Engineer: The surface in question is a stretch of strands on the Asp23/Gls24 family envelope stress response protein, with nearby loops and the chain's tail. A nanobody is modelled over it.

Target sequence: MNKGLINNNFGQVRISGEVIAMYAGLQAVECFGIVGMAAINMRDGLVRLLKRDSLSKGISVNIIDNKVSIDFHVIVSYGVSIMAVSDNLMTSVKYKVEKFSGMQVDKINVFVEGVRVID

Starting nanobody: EVQLQASGGGLVQAGGSLRLSCAASGRTISTLNMAWFRQAPGKEREFVTAIWANRDKKSYTDSVKGRFTISRDNAKNTVYLEMNSLKPEDTAVYYCATKDIDGNWVSLRSEGYDYWGQGTQVTVSS

The two are predicted to dock like this:
């Protein structure tokens, strides 16, 4: 099942992939150049900007042997370097999720789904 | 209902230039987000560039930035893709596409577009 299991002297801590996805989403939207997360499997594949309480719908988390893999589907601002924004997102989220969860982040993929002009 | 016709492809040597055209009918092109995609043999269709409706704002994939220029001519109802400093990696069938909604969004995925032109082959020899 998609969860982390951490044992200690007192018992077991269970961390769901959904918790990791929401936390990762909250950290991602604070990154420069990220407008938000995208929902891409609605109806006919339309890109839709997700509200803050639904960020996990644009994020896939897989946990195997307490190693975390994260796929982000993002919408970026007009005029940013997609490569620079993606690199910053990967670096920042890896650090924060590892600190938050106590699990190693093994892989992060970033799918840039759209570009938004903000006039 | 929009109909798109892409043209202008051909064979060029590396370092050469080509200009592709995407002529539209059925709708005024200035009100449409217009995009170019390309598909190399054995690969998925990938985003190249787009121009936003009613604006001079443009987006380019990193591999073509500085070499390709998208523009529109409202009088001819046509979008152009000017390709300079062509590389063998640019070899592909090029498609123009549009979607009939939401002028402040450009999708980087082909699934985000409803209307497609026929492809035009660009071949860059080394």
């Amino acid at each position: 099942m998609n969860k982390g299991l951490i044992n200690n002297n007192f018992g077991q801590v269970r961390i769901s992939g959904e918790v990791i996805a929401m936390y990762a989403g909250l950290q991602a939207v604070e990154c420069f150049g990220i407008v938000g997360m995208a929902a891409i499997n609605m109806r006919d594949g339309l890109v839709r900007l997700l509200k803050r309480d639904s960020l996990s719908k644009g994020i896939s988390v897989n946990i195997i042997d307490n190693k975390v893999s994260i796929d982000f589907h993002v919408i970026v601002s007009y005029g940013v370097s997609i490569m620079a924004v993606s690199d910053n997102l990967m670096t920042s989220v890896k650090y924060k999720v590892e600190k938050f969860s106590g699990m190693q982040v093994d892989k992060i993929n970033v799918f840039v789904e759209g570009v938004r002009v903000i006039d | 209902e929009v109909q798109l016709q892409a043209s202008g492809g051909g064979l060029v040597q590396a370092g050469g230039s080509l200009r592709l055209s995407c002529a539209a009918s059925g709708r005024t092109i200035s009100t449409l987000n217009m995009a170019w995609f390309r598909q190399a043999p054995g690969k998925e269709r990938e985003f190249v560039t787009a121009i936003w409706a009613n604006r001079d704002k443009k987006s380019y994939t990193d591999s073509v930035k500085g070499r390709f220029t998208i523009s529109r001519d409202n009088a001819k109802n046509t979008v152009y893709l000017e390709m300079n400093s062509l590389k063998p990696e640019d070899t592909a069938v090029y498609y123009c596409a549009t979607k009939d909604i939401d002028g402040n969004w450009v999708s980087l995925r082909s699934e985000g577009y409803d209307y497609w032109g026929q492809g035009t082959q660009v071949t860059v020899s080394s």

How do they meet?

Analyst: The binder's CDR3 pairs with the target backbone to backbone: Asn104, Val106 and Leu108 hydrogen-bond to target Val117, Val115 and Glu113, respectively. CDR2 rests against target Tyr78 and Val117. Numbering is sequential along each chain, not an antibody scheme. Every structure and outcome here is computed, and none is measured.

Engineer: Each round is compared with the incumbent, the best design so far. What comes of Ser59→Phe in CDR2 with Val106→Ala in CDR3?

Analyst: Predicted binding is weaker. Ser59 only grazes target Val115, while Val106 pairs with its backbone. The variant has no reliable placement, and this round alone cannot separate the swaps.

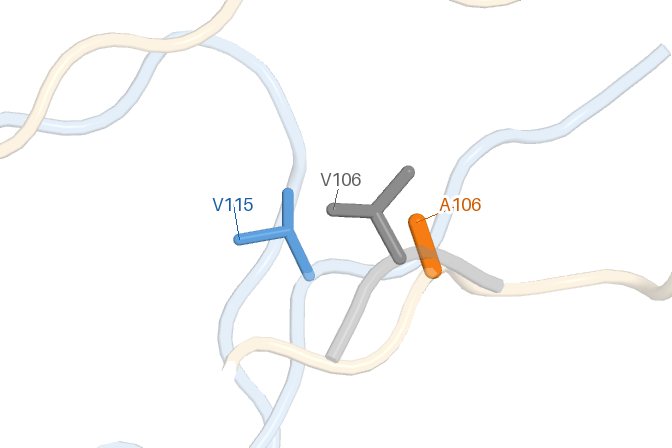
Val106→Ala beside target Val115, with the old side chain gray, the new one orange and the target blue. Here and below, any dashes link polar atoms that lie close in one sampled model; the text goes by what most predictions agree on, which may be fewer bonds.

Engineer: And Arg55→Pro in CDR2 with Val106→Pro?

Analyst: The calculation disfavors the pair and finds no convincing pose. Proline can supply neither Arg55's salt bridge to target Asp119 nor a backbone NH for strand pairing, so either swap could be responsible.

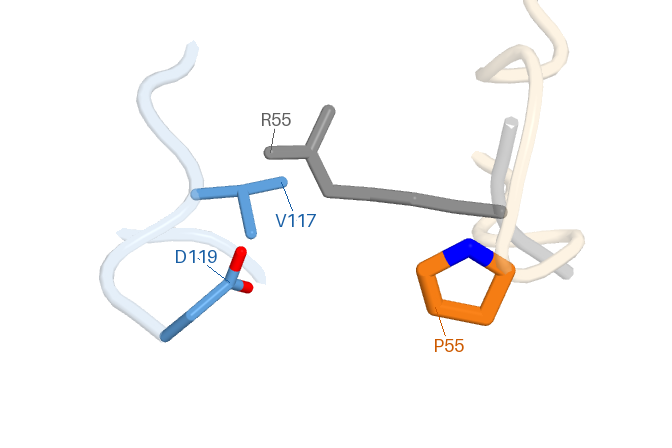
Arg55→Pro, laid onto the earlier pose, near target Val117 and Asp119.

Engineer: What about Ser59→Phe alone?

Analyst: Predicted binding is essentially unchanged, so the start remains the incumbent. The ring meets target Ile82 and Val115, and binder Lys57 gains a salt bridge to target Asp119, without net benefit. This points to Ala106 as the liability in the first round.

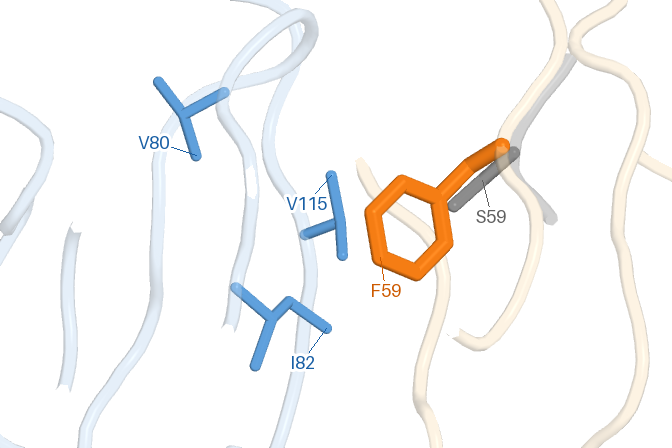
Ser59→Phe with target Val80, Ile82 and Val115.

Engineer: Arg55→Tyr together with Ser107→Asp in CDR3?

Analyst: That scores below the incumbent, with no dependable pose. Tyrosine gives up the charge that pairs with target Asp119, and aspartate puts an acid near target Glu113. Both are plausible costs.

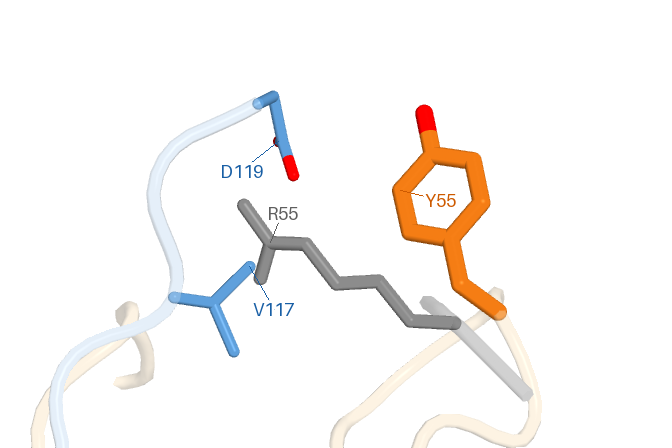
Arg55→Tyr, superimposed on the earlier pose, near target Val117 and Asp119.

Engineer: How does Val106→Arg do by itself?

Analyst: Predicted affinity is lower, and the docking becomes uncertain. A long, charged side chain probably sits poorly beside target Val115, where the backbones need to stay close.

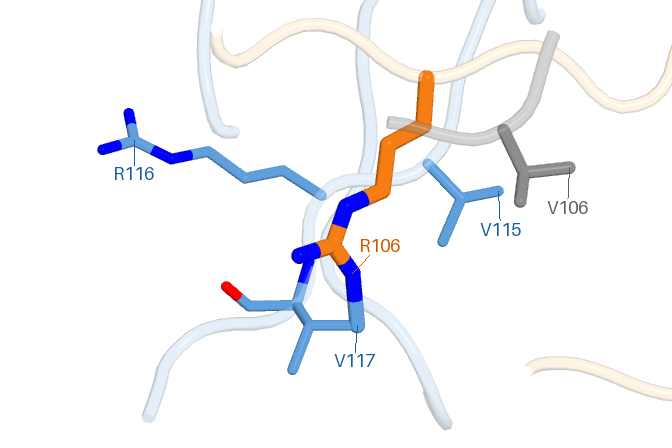
Val106→Arg with target Val115, Arg116 and Val117.

Engineer: Ser59→Phe with Trp105→Ile in CDR3?

Analyst: Predicted binding is improved, and both swaps enter the incumbent. Ile105 keeps tryptophan's contacts with target Val47 and Arg116 but touches Gly114 instead of Ile75. Phe59 again meets target Ile82 and Val115, and the binder's framework Asp62 gains a hydrogen bond to the backbone of target Met83. Since Phe59 alone is neutral, Ile105 appears to make the difference in this combination, perhaps because β-branched residues suit strands.

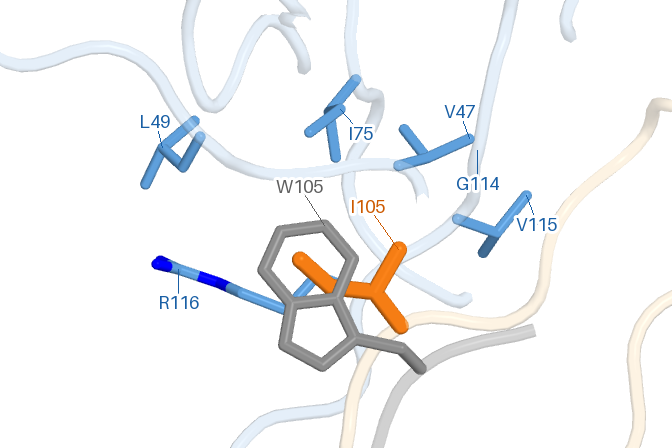
Trp105→Ile among target Val47, Ile75, Gly114 and Arg116.

Engineer: From there, Trp52→Leu in CDR2 with Val106→Glu?

Analyst: Predicted binding is much weaker, with no trustworthy pose. Trp52 lies against target Val115 and Val117, and leucine would reshape that contact. Glutamate would bring charge to the same nonpolar patch. Their effects cannot be separated.

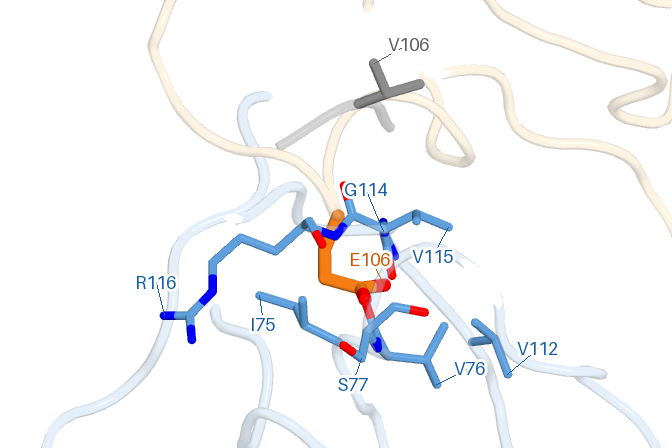
Val106→Glu, laid onto the earlier pose, near target Gly114, Val115 and Arg116.

Engineer: Two CDR3 tyrosines, Val106→Tyr and Arg109→Tyr?

Analyst: They are strongly disfavored by the calculation, which cannot place the binder with confidence. Arg109 lies against target Ile40 and forms a salt bridge with target Glu113. Losing that charge, crowding the paired strand, or both could explain it.

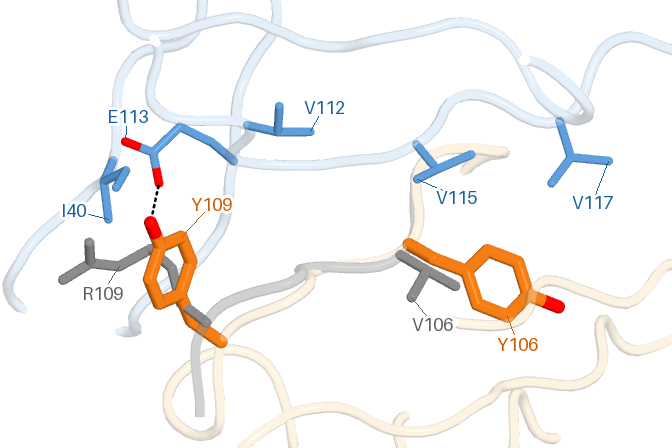
Arg109→Tyr and Val106→Tyr with target Ile40, Glu113, Val115 and Val117.

Engineer: What does Trp52→Gly do?

Analyst: Predicted binding is much stronger, and Gly52 is carried forward. Glycine only brushes target Val117, but binder Phe59 now reaches target Val76 and Tyr78, and binder Lys57 hydrogen-bonds to that tyrosine. The binder does lose Arg55's salt bridge to target Asp119 and Lys58's backbone hydrogen bond to target Tyr78. Removing the bulky indole seemingly lets CDR2 settle into a closer fit.

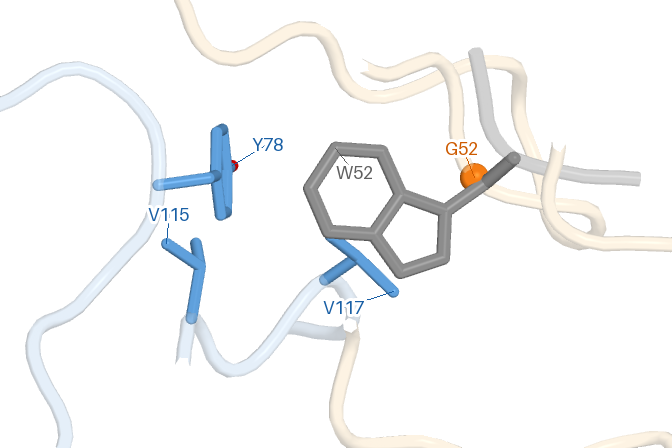
Trp52→Gly with target Tyr78, Val115 and Val117.

Engineer: Lys99→Leu and Arg109→Trp, both in CDR3?

Analyst: The pair scores far below the incumbent. Leu99 still touches target Leu46 but loses lysine's hydrogen bond to the backbone of target Asp44. Trp109 leaves target Ile40 and trades the salt bridge with target Glu113 for a hydrogen bond and packing. The binder's framework Lys65 also loses its bond to the backbone of target Gly79. Hydrophobic bulk seems a poor substitute for these polar links.

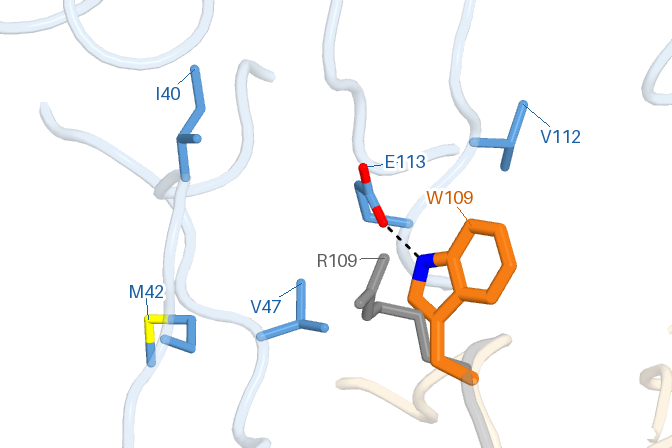
Arg109→Trp with target Ile40, Met42 and Glu113.

Engineer: Lys57→Tyr in CDR2?

Analyst: Predicted affinity is far lower. Tyrosine keeps the packing against target Tyr78 and Val117, and even touches target Ile118 and bonds to its backbone. But the hydrogen bond to target Tyr78 goes, binder Phe59 loses target Val76 and Val80, and binder Lys65 loses target Gly79. The ring may gain the tail at the cost of unseating its neighbors.

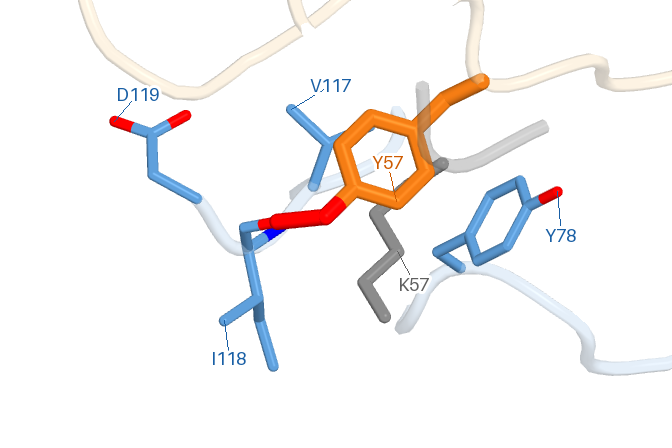
Lys57→Tyr with target Tyr78, Val117, Ile118 and Asp119.

Engineer: And Val106→Ile?

Analyst: Predicted binding is reduced. Both residues pair with target Val115 and touch target Val117. Elsewhere, binder Asn54 reaches target Ile118 and binder Arg55 regains its salt bridge, while binder Lys65 loses its bond to target Gly79. These mixed changes do not clearly explain the drop.

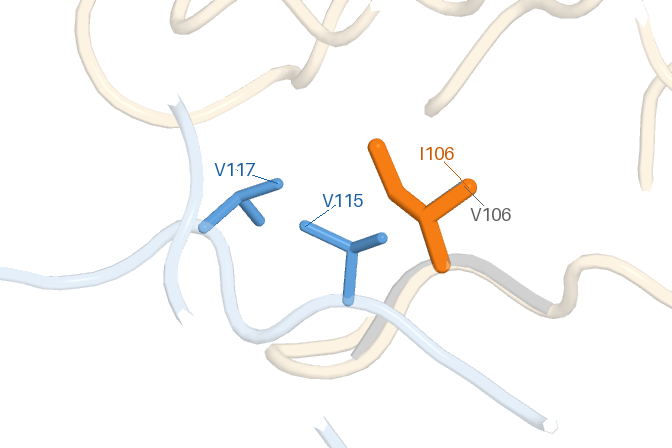
Val106→Ile with target Val115 and Val117.

Engineer: What happens with Arg109→Pro?

Analyst: It scores below the incumbent. Proline touches target Glu113 without a salt bridge and no longer reaches target Ile40, and binder Lys65 again lets go of target Gly79. This single swap suggests that arginine's charge and reach matter, though proline also constrains the backbone.

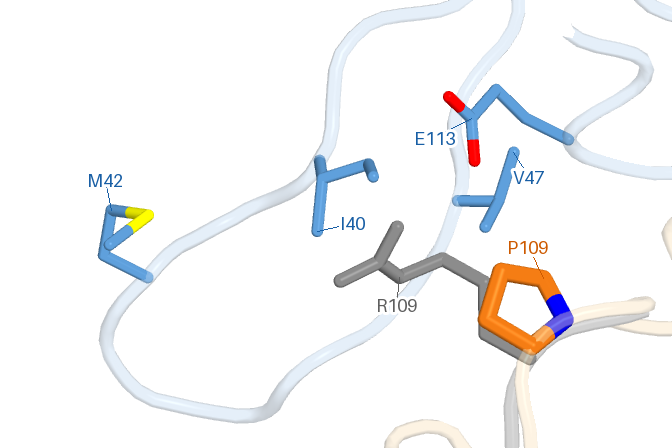
Arg109→Pro with target Ile40, Met42, Val47 and Glu113.

Engineer: Lys57→Phe?

Analyst: Predicted binding is sharply reduced. The ring lies against target Tyr78 and Val117 but cannot make lysine's hydrogen bond. Binder Phe59 loses target Val76, Tyr78 and Val80, and new CDR3 contacts with target Arg48 and Arg116 do not compensate. As with tyrosine, an aromatic here appears to disturb Phe59's seat.

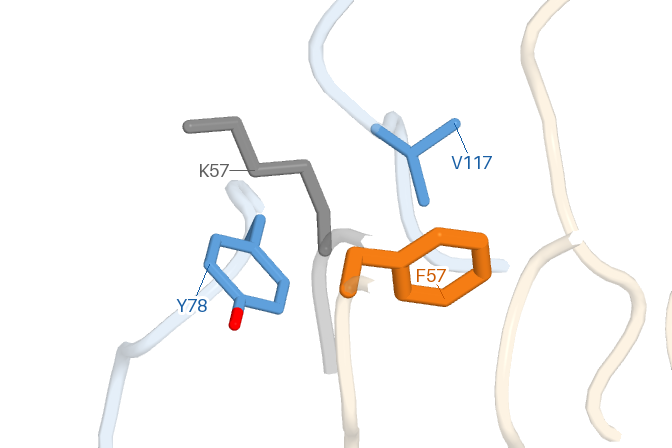
Lys57→Phe with target Tyr78 and Val117.

Engineer: Asn104→Leu with Arg109→Ser, in CDR3?

Analyst: The calculation heavily disfavors them and settles on no clear pose. Asn104 pairs with target Val117 and touches target Ile118, which leucine could in principle also do. Serine cannot form the salt bridge to target Glu113, a plausible cost, but neither swap is isolated.

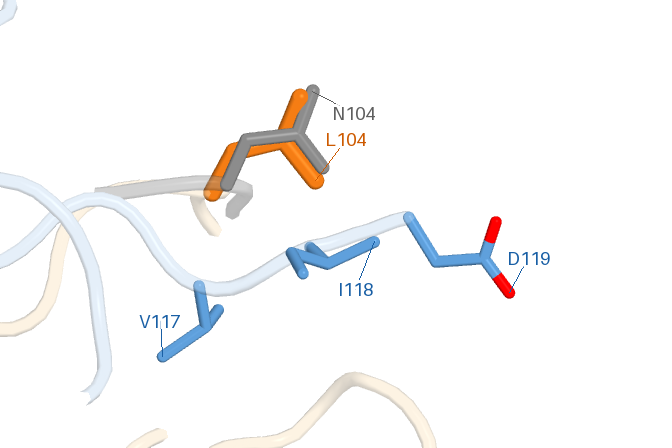
Asn104→Leu with target Val117, Ile118 and Asp119.

Engineer: Asn54→Met in CDR2 with Ser107→His in CDR3?

Analyst: Predicted binding is far weaker, and the placement is unreliable. Asn54 has no steady target contact, while Ser107 skims target Gly45, Val47, Glu113 and Gly114. Histidine may be too large for that space, though methionine could contribute.

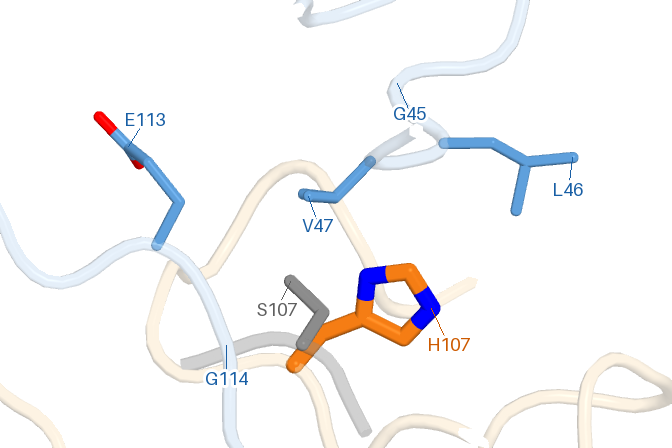
Ser107→His with target Gly45, Val47, Glu113 and Gly114.

Engineer: Asn104→Tyr with Val106→Ala?

Analyst: Predicted affinity is higher, and both swaps join the incumbent. Tyr104 keeps the backbone bond to target Val117 and the contact with target Ile118. Ala106 still pairs with target Val115 but no longer touches target Val117, and binder Lys57 loses its hydrogen bond to target Tyr78. The contacts do not explain the gain, and neither swap can take sole credit. Ala106 is part of a disfavored pair in the first round, so its effect probably depends on its surroundings.

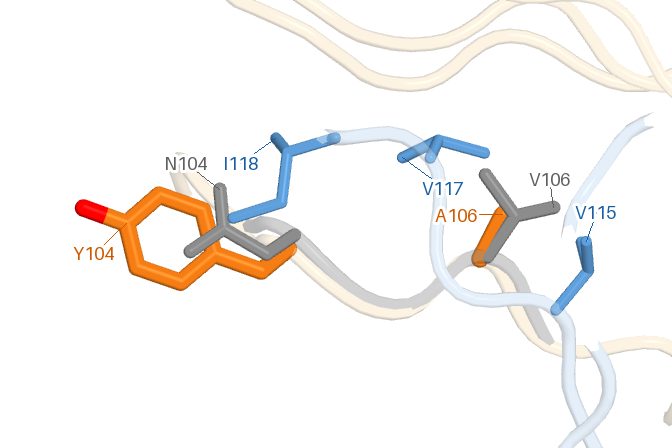
Asn104→Tyr and Val106→Ala with target Val115, Val117 and Ile118.

Engineer: Which design is best overall?

Analyst: The one carrying Trp52→Gly, Ser59→Phe, Asn104→Tyr, Trp105→Ile and Val106→Ala. Its modelled interface is confident, and its predicted binding is much stronger than the start's.

Final nanobody: EVQLQASGGGLVQAGGSLRLSCAASGRTISTLNMAWFRQAPGKEREFVTAIGANRDKKFYTDSVKGRFTISRDNAKNTVYLEMNSLKPEDTAVYYCATKDIDGYIASLRSEGYDYWGQGTQVTVSS

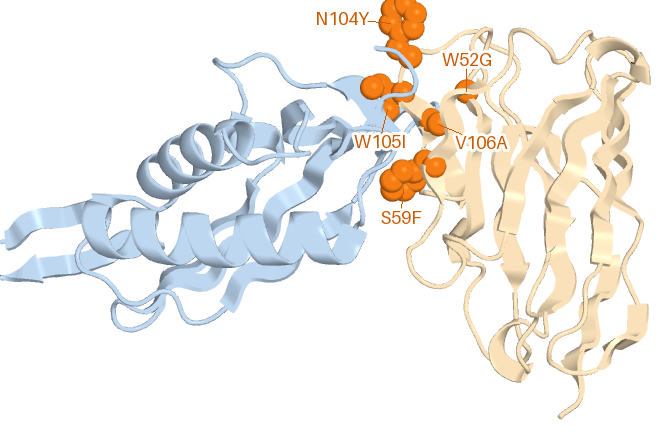
The final complex, with the target pale blue, the binder pale orange and side chains that differ from the start as orange spheres.

Engineer: So what does this target want from a binder?

Analyst: The predictions favor a CDR3 strand whose positions 104, 106 and 108 pair with the backbone of target Val117, Val115 and Glu113. Along it, they favor a compact hydrophobe, Ile105, against target Val47, and a small residue at 106, either valine or alanine accompanied by Tyr104. Long, positive side chains flank the strand, with Arg109 reaching target Glu113 and Lys99 the backbone of target Asp44.

In CDR2, they favor glycine at 52 and flexible lysine at 57, which lies against target Tyr78 and ends up salt-bridged to target Asp119. With those in place, Phe59 nestles among target Val76, Tyr78, Val80, Ile82 and Val115. Framework Asp62 and Lys65 add hydrogen bonds along the target from Gly79 to Met83.

They disfavor aromatics at binder position 57, anything larger than valine at 106, and replacing Arg109. Aspartate or histidine at 107 also looks unpromising, though only paired swaps support that.